# Nanobody variants against the Veg protein

Target, the Veg protein from Bacillota: MRGKEQLSAIKKDIDEHVGEKVVVKANSGRKKFTVKEGILEKTYPNIFIVRVEGNDNTTRTISYSYSDILTQTVQIIFKPKSVAM

Starting nanobody (VHH): DVQLVESGGGLVQPGGSLRLSCAASGFTDSDYYMGWFRQAPGKEREFIGSILRSGYVPFYAVSEKGRFTISRDNSKNTLYLQMNSLRPEDTAVYYCAARDERISKYRTYWGQGTLVTVSS

The two are predicted to dock like this:
């Protein structure tokens, strides 16, 4: 019950910042983490999409779920703007 | 009336830790942004970081090097700044800030600040 309320709050937080630069840290298990920098491109009811730049100047998209934020398997960190708040 | 009151500042030795608090009142719910700034003598006020209403989505200034952790307890309407490995360069007045875009997209509410002095 309380997890659904927290998921809704997380989704609302992320929905409001579409288009902003982000760092996403994802735990891939056994103390392994991936770190991706990109732009929060779109949100959907259960997932959000980050567009990241590849090593060869290409871009690709990666999806993450709000439940991964809640369980802290994934951390999303917004890069500050000049008017950060 | 919106009020923000910082506390927890003081004198601490280099390498020490300090936890600042900012109690918010006058908002009808927790659906607003909160953040920390600081201003050292003779310098412009600088952004440290913020955390969104859920408590799970932080922003940190690019210059922040991982010594500070921002958290938020919505049941107490309180924002926290945990500062570790403090250096004399961290000496500043630390300000809590809040913005509720339902009221104004441009108005930022500020506390009066709490002084942190890092010195041996």
């Amino acid at each position: 019950m309380r997890g659904k309320e927290q998921l809704s709050a997380i989704k609302k937080d992320i929905d409001e910042h579409v288009g902003e630069k982000v760092v996403v840290k994802a735990n891939s298990g056994r103390k392994k983490f991936t770190v991706k920098e990109g732009i929060l491109e779109k949100t959907y009811p259960n997932i959000f999409i980050v567009r990241v730049e590849g090593n060869d100047n290409t871009t690709r998209t990666i999806s993450y779920s709000y439940s991964d934020i809640l369980t802290q398997t994934v951390q999303i960190i917004f890069k500050p703007k000049s008017v950060a708040m | 009336d919106v009020q923000l009151v910082e506390s927890g500042g003081g004198l601490v030795q280099p390498g020490g830790s300090l936890r600042l608090s900012c109690a918010a009142s006058g908002f009808t719910d927790s659906d607003y942004y909160m953040g920390w700034f600081r201003q050292a003598p003779g310098k412009e006020r600088e952004f440290i970081g913020s955390i969104l209403r859920s408590g799970y989505v932080p922003f940190y200034a690019v210059s922040e090097k991982g010594r500070f952790t921002i958290s938020r307890d919505n049941s107490k309407n309180t924002l926290y700044l945990q500062m570790n490995s403090l250096r004399p360069e961290d000496t500043a007045v630390y300000y809590c800030a809040a913005r509720d875009e339902r009221i104004s997209k441009y108005r930022t509410y500020w506390g009066q600040g709490t002084l942190v002095t890092v010195s041996s």

Numbering is sequential along each chain and follows no antibody scheme. The site on Veg combines helical residues (including Q6, I10, D13, E16, H17 and L70), strand residues I76 to F78, and a tail ending at M85. The starting nanobody, our first lead, lays CDR2 across the helices and strand, while its F37 and R99 meet the tail. All structures and binding effects here are computed estimates, and confirming them would take experiments.

## 1. Positions 53 and 54

Changing R to N at position 53 and S to R at position 54 reduces predicted binding. In the lead's CDR2, R53 forms salt bridges with target D13 and E16, while S54 sits against target A9 and I10 and hydrogen-bonds to D13. The variant has no reliable placement. Lost charge pairing at 53 or crowding at 54 could each be responsible.

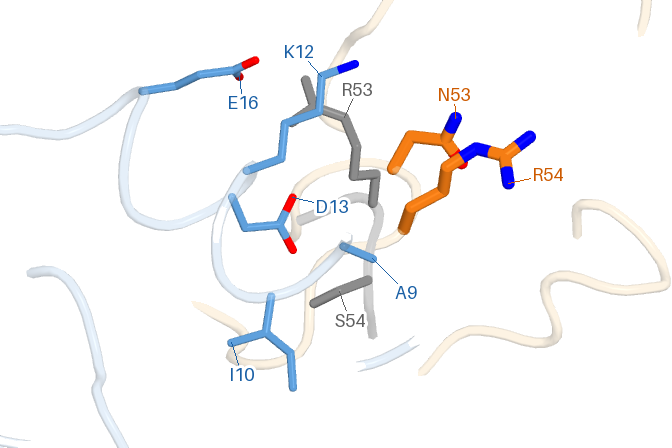
R53N and S54R overlaid on the earlier pose near target A9, D13 and E16, with old side chains gray, new ones orange and target residues blue. These views use one predicted model apiece and draw its polar contacts as dashes; some don't hold up in repeat predictions, and the text doesn't count them.

## 2. Positions 52 and 99

With L to H at position 52 and R to F at position 99, predicted binding is reduced. Binder L52 originally rests against target D13, and R99 in CDR3 against target M85. Rigid rings may fit these spaces poorly, but the new contacts are uncertain and neither change is tested alone.

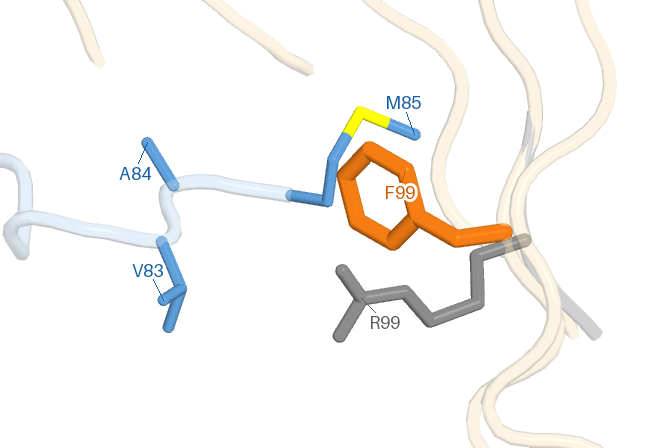
R99F overlaid on the earlier pose near target V83, A84 and M85.

## 3. Position 54

A single change, S to I at position 54, reduces predicted binding. Isoleucine lacks the hydroxyl that serine offers target D13 and adds branched bulk beside target A9 and I10. No dependable complex emerges, which suggests that this close approach to the helix suits a small polar residue.

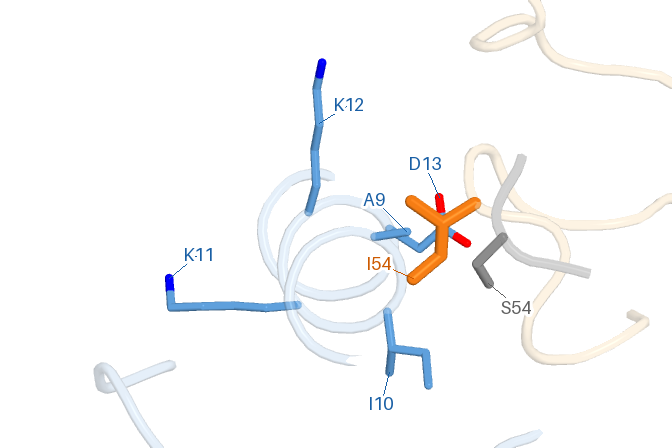
S54I overlaid on the earlier pose near target A9, I10 and D13.

## 4. Positions 52 and 56

This variant pairs L to I at position 52 with Y to R at position 56, and predicted binding is reduced. The lead's Y56 hydrogen-bonds to target Q6 and lies against target I10 and L70. Arginine would bring charge to that nonpolar patch, while isoleucine alters the shape facing target D13. Either could explain the variant's uncertain placement.

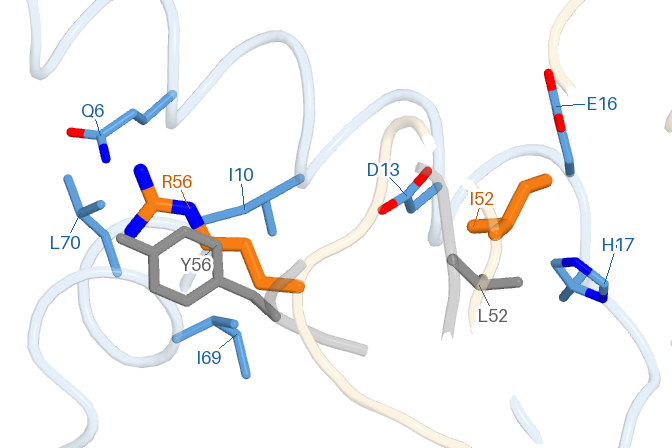
L52I and Y56R overlaid on the earlier pose near target Q6, I10, D13 and L70.

## 5. Positions 29 and 101

Changing D to F at position 29 and E to P at position 101 greatly improves predicted binding. Neither position, in CDR1 and CDR3 respectively, touches the target consistently before or after, and binder D31 loses its salt bridge to target K12. The contacts therefore do not explain the gain. The changes may favor useful loop shapes or ease repulsion from the acidic target helix. Both carry forward in the current lead.

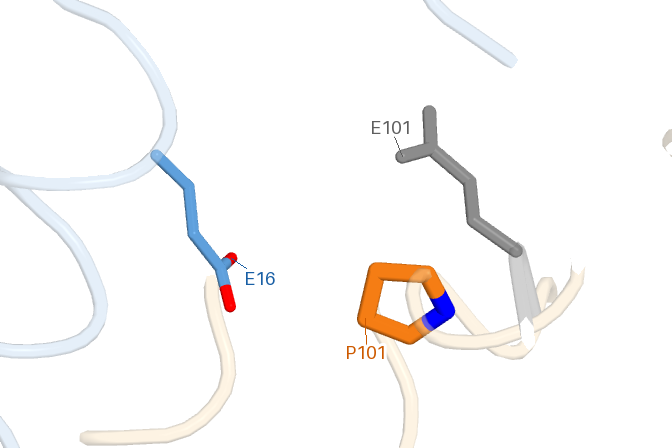
E101P with target E16.

## 6. Position 58

After P to M at position 58, predicted binding is essentially unchanged. Proline's contact with target I77 disappears, and binder F59 gains one with target E20. The main-chain hydrogen bond from position 58 to target F78 survives, which may explain the tolerance. The current lead keeps proline.

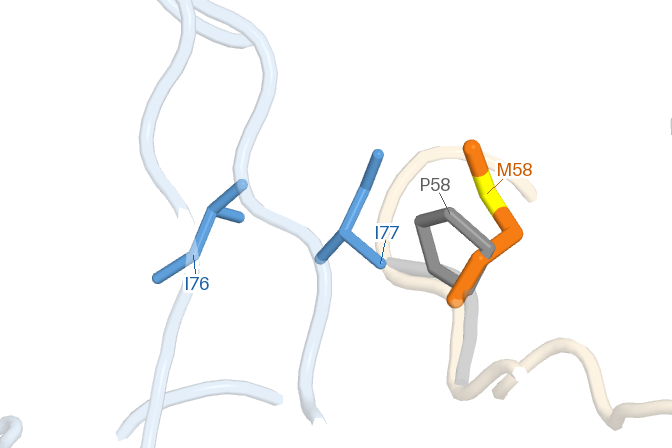
P58M beside target I76 and I77.

## 7. Position 56

Changing Y to V at position 56 sharply reduces predicted binding. In the current lead, tyrosine spans target I10, I69 and L70 and hydrogen-bonds to Q6. The variant cannot be placed with confidence. Valine is hydrophobic, but it is probably too short to cover this patch and has no side-chain group for hydrogen bonding.

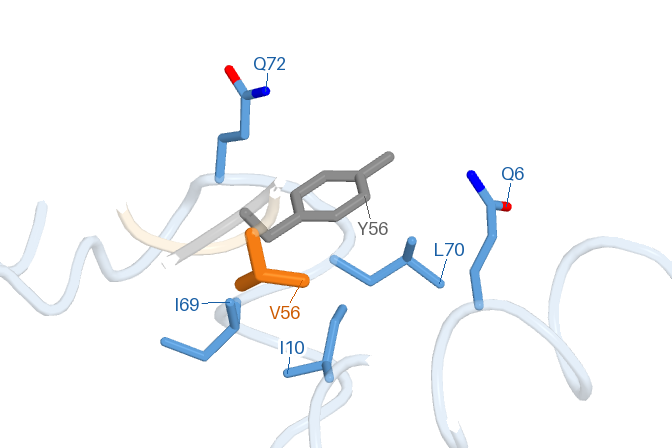
Y56V overlaid on the earlier pose near target Q6, I10, I69 and L70.

## 8. Positions 97 and 99

Together, A to T at position 97 and R to K at position 99 leave predicted binding about the same. Binder A97 only grazes target M85, and threonine makes no lasting contact. Lysine gives up arginine's hydrogen bond to the target A84 backbone but still lies against M85, so a long side chain may matter more than that bond. Neither change is kept.

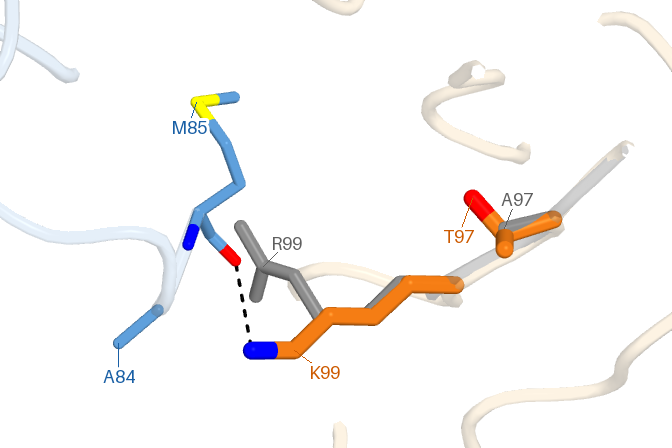
A97T and R99K near target A84 and M85.

## 9. Position 105

With K to A at position 105, predicted binding is improved. Neither residue engages the target steadily from this CDR3 position, so the effect is probably indirect. Binder S50 gains a hydrogen bond to the target V83 backbone, and binder L52 now reaches target F78 and V83. Meanwhile, binder F47 leaves target V83, and binder R53 loses its contact with target K12 and its salt bridge to D13. This variant becomes the current lead.

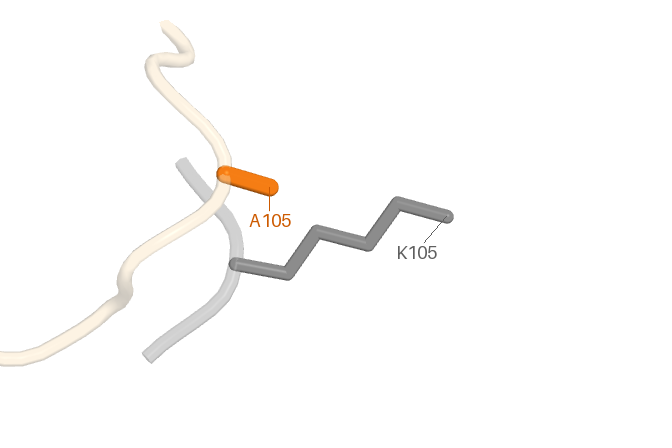
K105A, with no target residue close enough to be drawn.

## 10. Positions 52 and 56

Combining L to N at position 52 with Y to L at position 56 strongly reduces predicted binding. The lead's L52 touches target D13, F78 and V83, a largely nonpolar setting that asparagine would suit less well. Leucine at 56 lacks the ring that covers target I10 and L70 and the hydroxyl available to Q6. Both losses may contribute, though the variant's contacts remain unresolved.

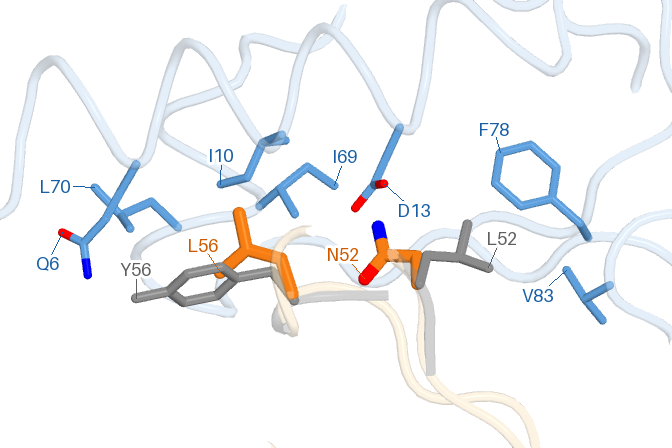
L52N and Y56L overlaid on the earlier pose near target Q6, I10, L70, F78 and V83.

## 11. Positions 33 and 57

The changes are Y to V at position 33 and V to L at position 57, and predicted binding is greatly reduced. Valine cannot replace the hydrogen bonds from binder Y33 to target E16 and H17. Binder V57 nestles among target D13, I76 and F78, where leucine may be too long. Without a trustworthy placement or separate variants, the cause stays open.

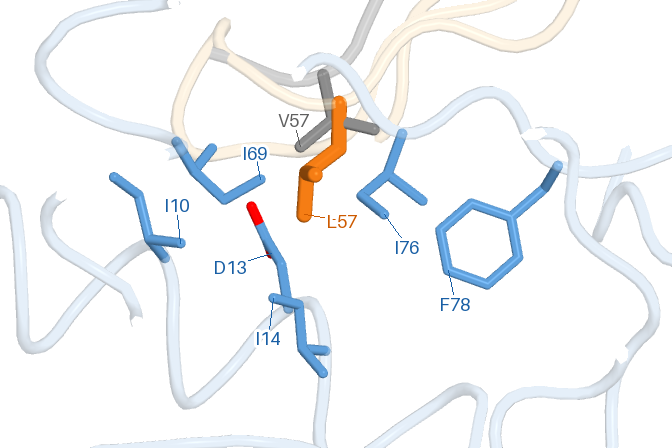
V57L among target D13, I14, I76 and F78.

## 12. Position 54

Changing S to N at position 54 reduces predicted binding by a large margin. Serine hydrogen-bonds to target D13 through both backbone and side chain, whereas the variant finds no convincing fit. Polar asparagine and nonpolar isoleucine both do worse here, pointing to limited room beside target A9 and I10.

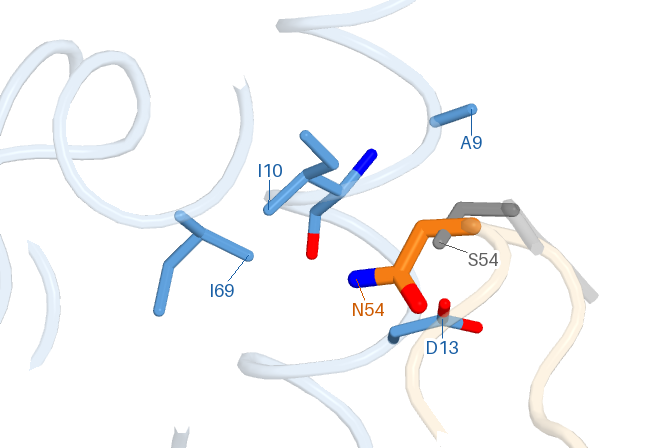
S54N overlaid on the earlier pose near target A9, I10 and D13.

## 13. Positions 52 and 106

With L to D at position 52 and Y to N at position 106, predicted binding is severely reduced. Aspartate would put negative charge beside target D13 and the nonpolar F78 and V83. The lead's Y106 lies against target M85 and hydrogen-bonds to the A84 and M85 backbone, which asparagine may not reach. The bound arrangement is uncertain, so both explanations are tentative.

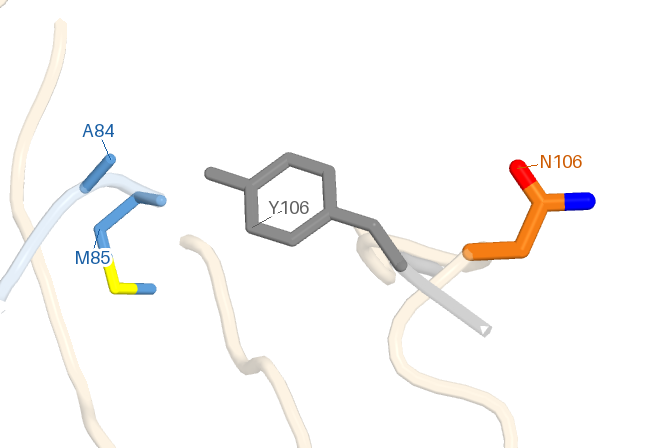
Y106N overlaid on the earlier pose near target A84 and M85.

## 14. Positions 33 and 59

Pairing Y to Q at position 33 with F to M at position 59 improves predicted binding. Position 33 trades hydrogen bonds to target E16 and H17 for contact with M85. Position 59 shifts from target I77, P80 and V83 to H17, F78 and P80.

Binder F37 and F47 now meet target V83, and binder P58 regains its backbone bond to target F78. Binder S50 and L52 lose their contacts with the tail. Flexible methionine may help CDR2 settle against the strand, but its effect cannot be separated from glutamine's. Both changes enter the current lead.

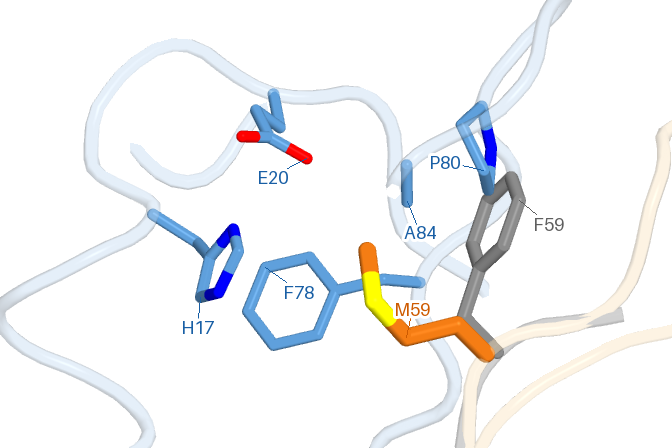
F59M near target H17, F78 and P80, with the old binder overlaid on the new pose.

## 15. Position 52

Changing L to K at position 52 reduces predicted binding. Lysine stays against target D13, forms a salt bridge with E16, and touches and hydrogen-bonds to H17, but loses leucine's contact with F78. Binder R53 also loses its backbone hydrogen bond to target D13, and binder V62 leaves target K79. The new polar interactions apparently do not repay these losses and the cost of partly burying a charge.

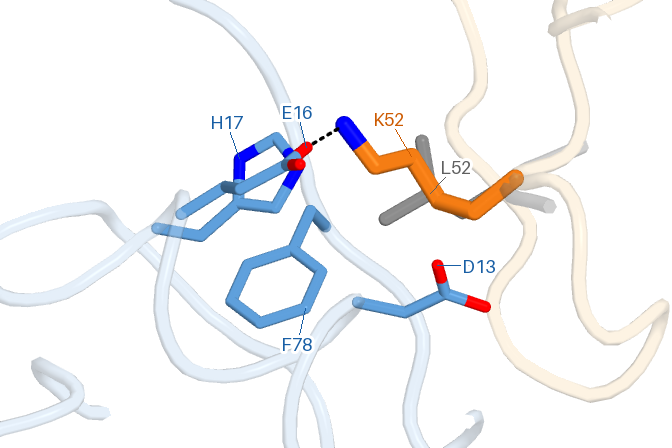
L52K among target D13, E16, H17 and F78.

## 16. Positions 58 and 59

After P to N at position 58 and M to F at position 59, predicted binding is greatly reduced. The lead's P58 bonds to the target F78 backbone, and its M59 fits among target H17, F78 and P80. The variant's contacts cannot be assigned reliably. Position 58 tolerates methionine and earlier leads carry F59, so the trouble may lie with asparagine specifically, or with phenylalanine alongside binder Q33.

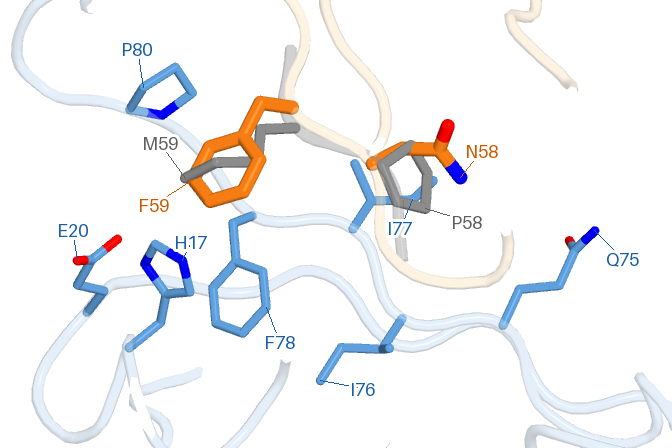
P58N and M59F near target H17, I77, F78 and P80.

## The best design

Variant 14 is best overall, with predicted binding greatly improved over the start. It carries F29, Q33, M59, P101 and A105.

Final sequence: DVQLVESGGGLVQPGGSLRLSCAASGFTFSDYQMGWFRQAPGKEREFIGSILRSGYVPMYAVSEKGRFTISRDNSKNTLYLQMNSLRPEDTAVYYCAARDPRISAYRTYWGQGTLVTVSS

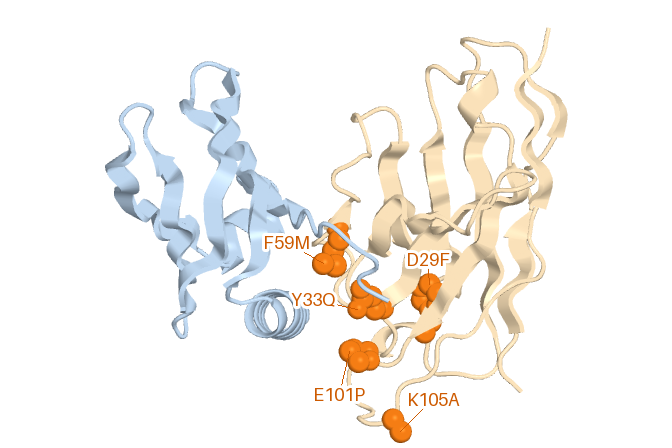
The whole final complex, with the target pale blue, the binder pale orange and side chains that differ from the start as orange spheres.

## What Veg wants from a binder

The predictions favor an interface carried by CDR2. Single changes give the clearest preferences: small, polar S54 against target D13, aromatic Y56 reaching target Q6 across I10, I69 and L70, and nonpolar L52 beside target F78. The best model also pairs binder R53 with target E16, fits binder V57 and M59 between helix and strand, and joins the backbones of binder P58 and Y60 to target F78. Binder Q33, F37, F47 and R99 offer long or aromatic side chains to the target's tail.

Away from the contacts, the predictions favor A105 and the combination of F29 with P101. They disfavor extra bulk at 54, a short side chain at 56 and charge at 52, even when that charge adds a salt bridge.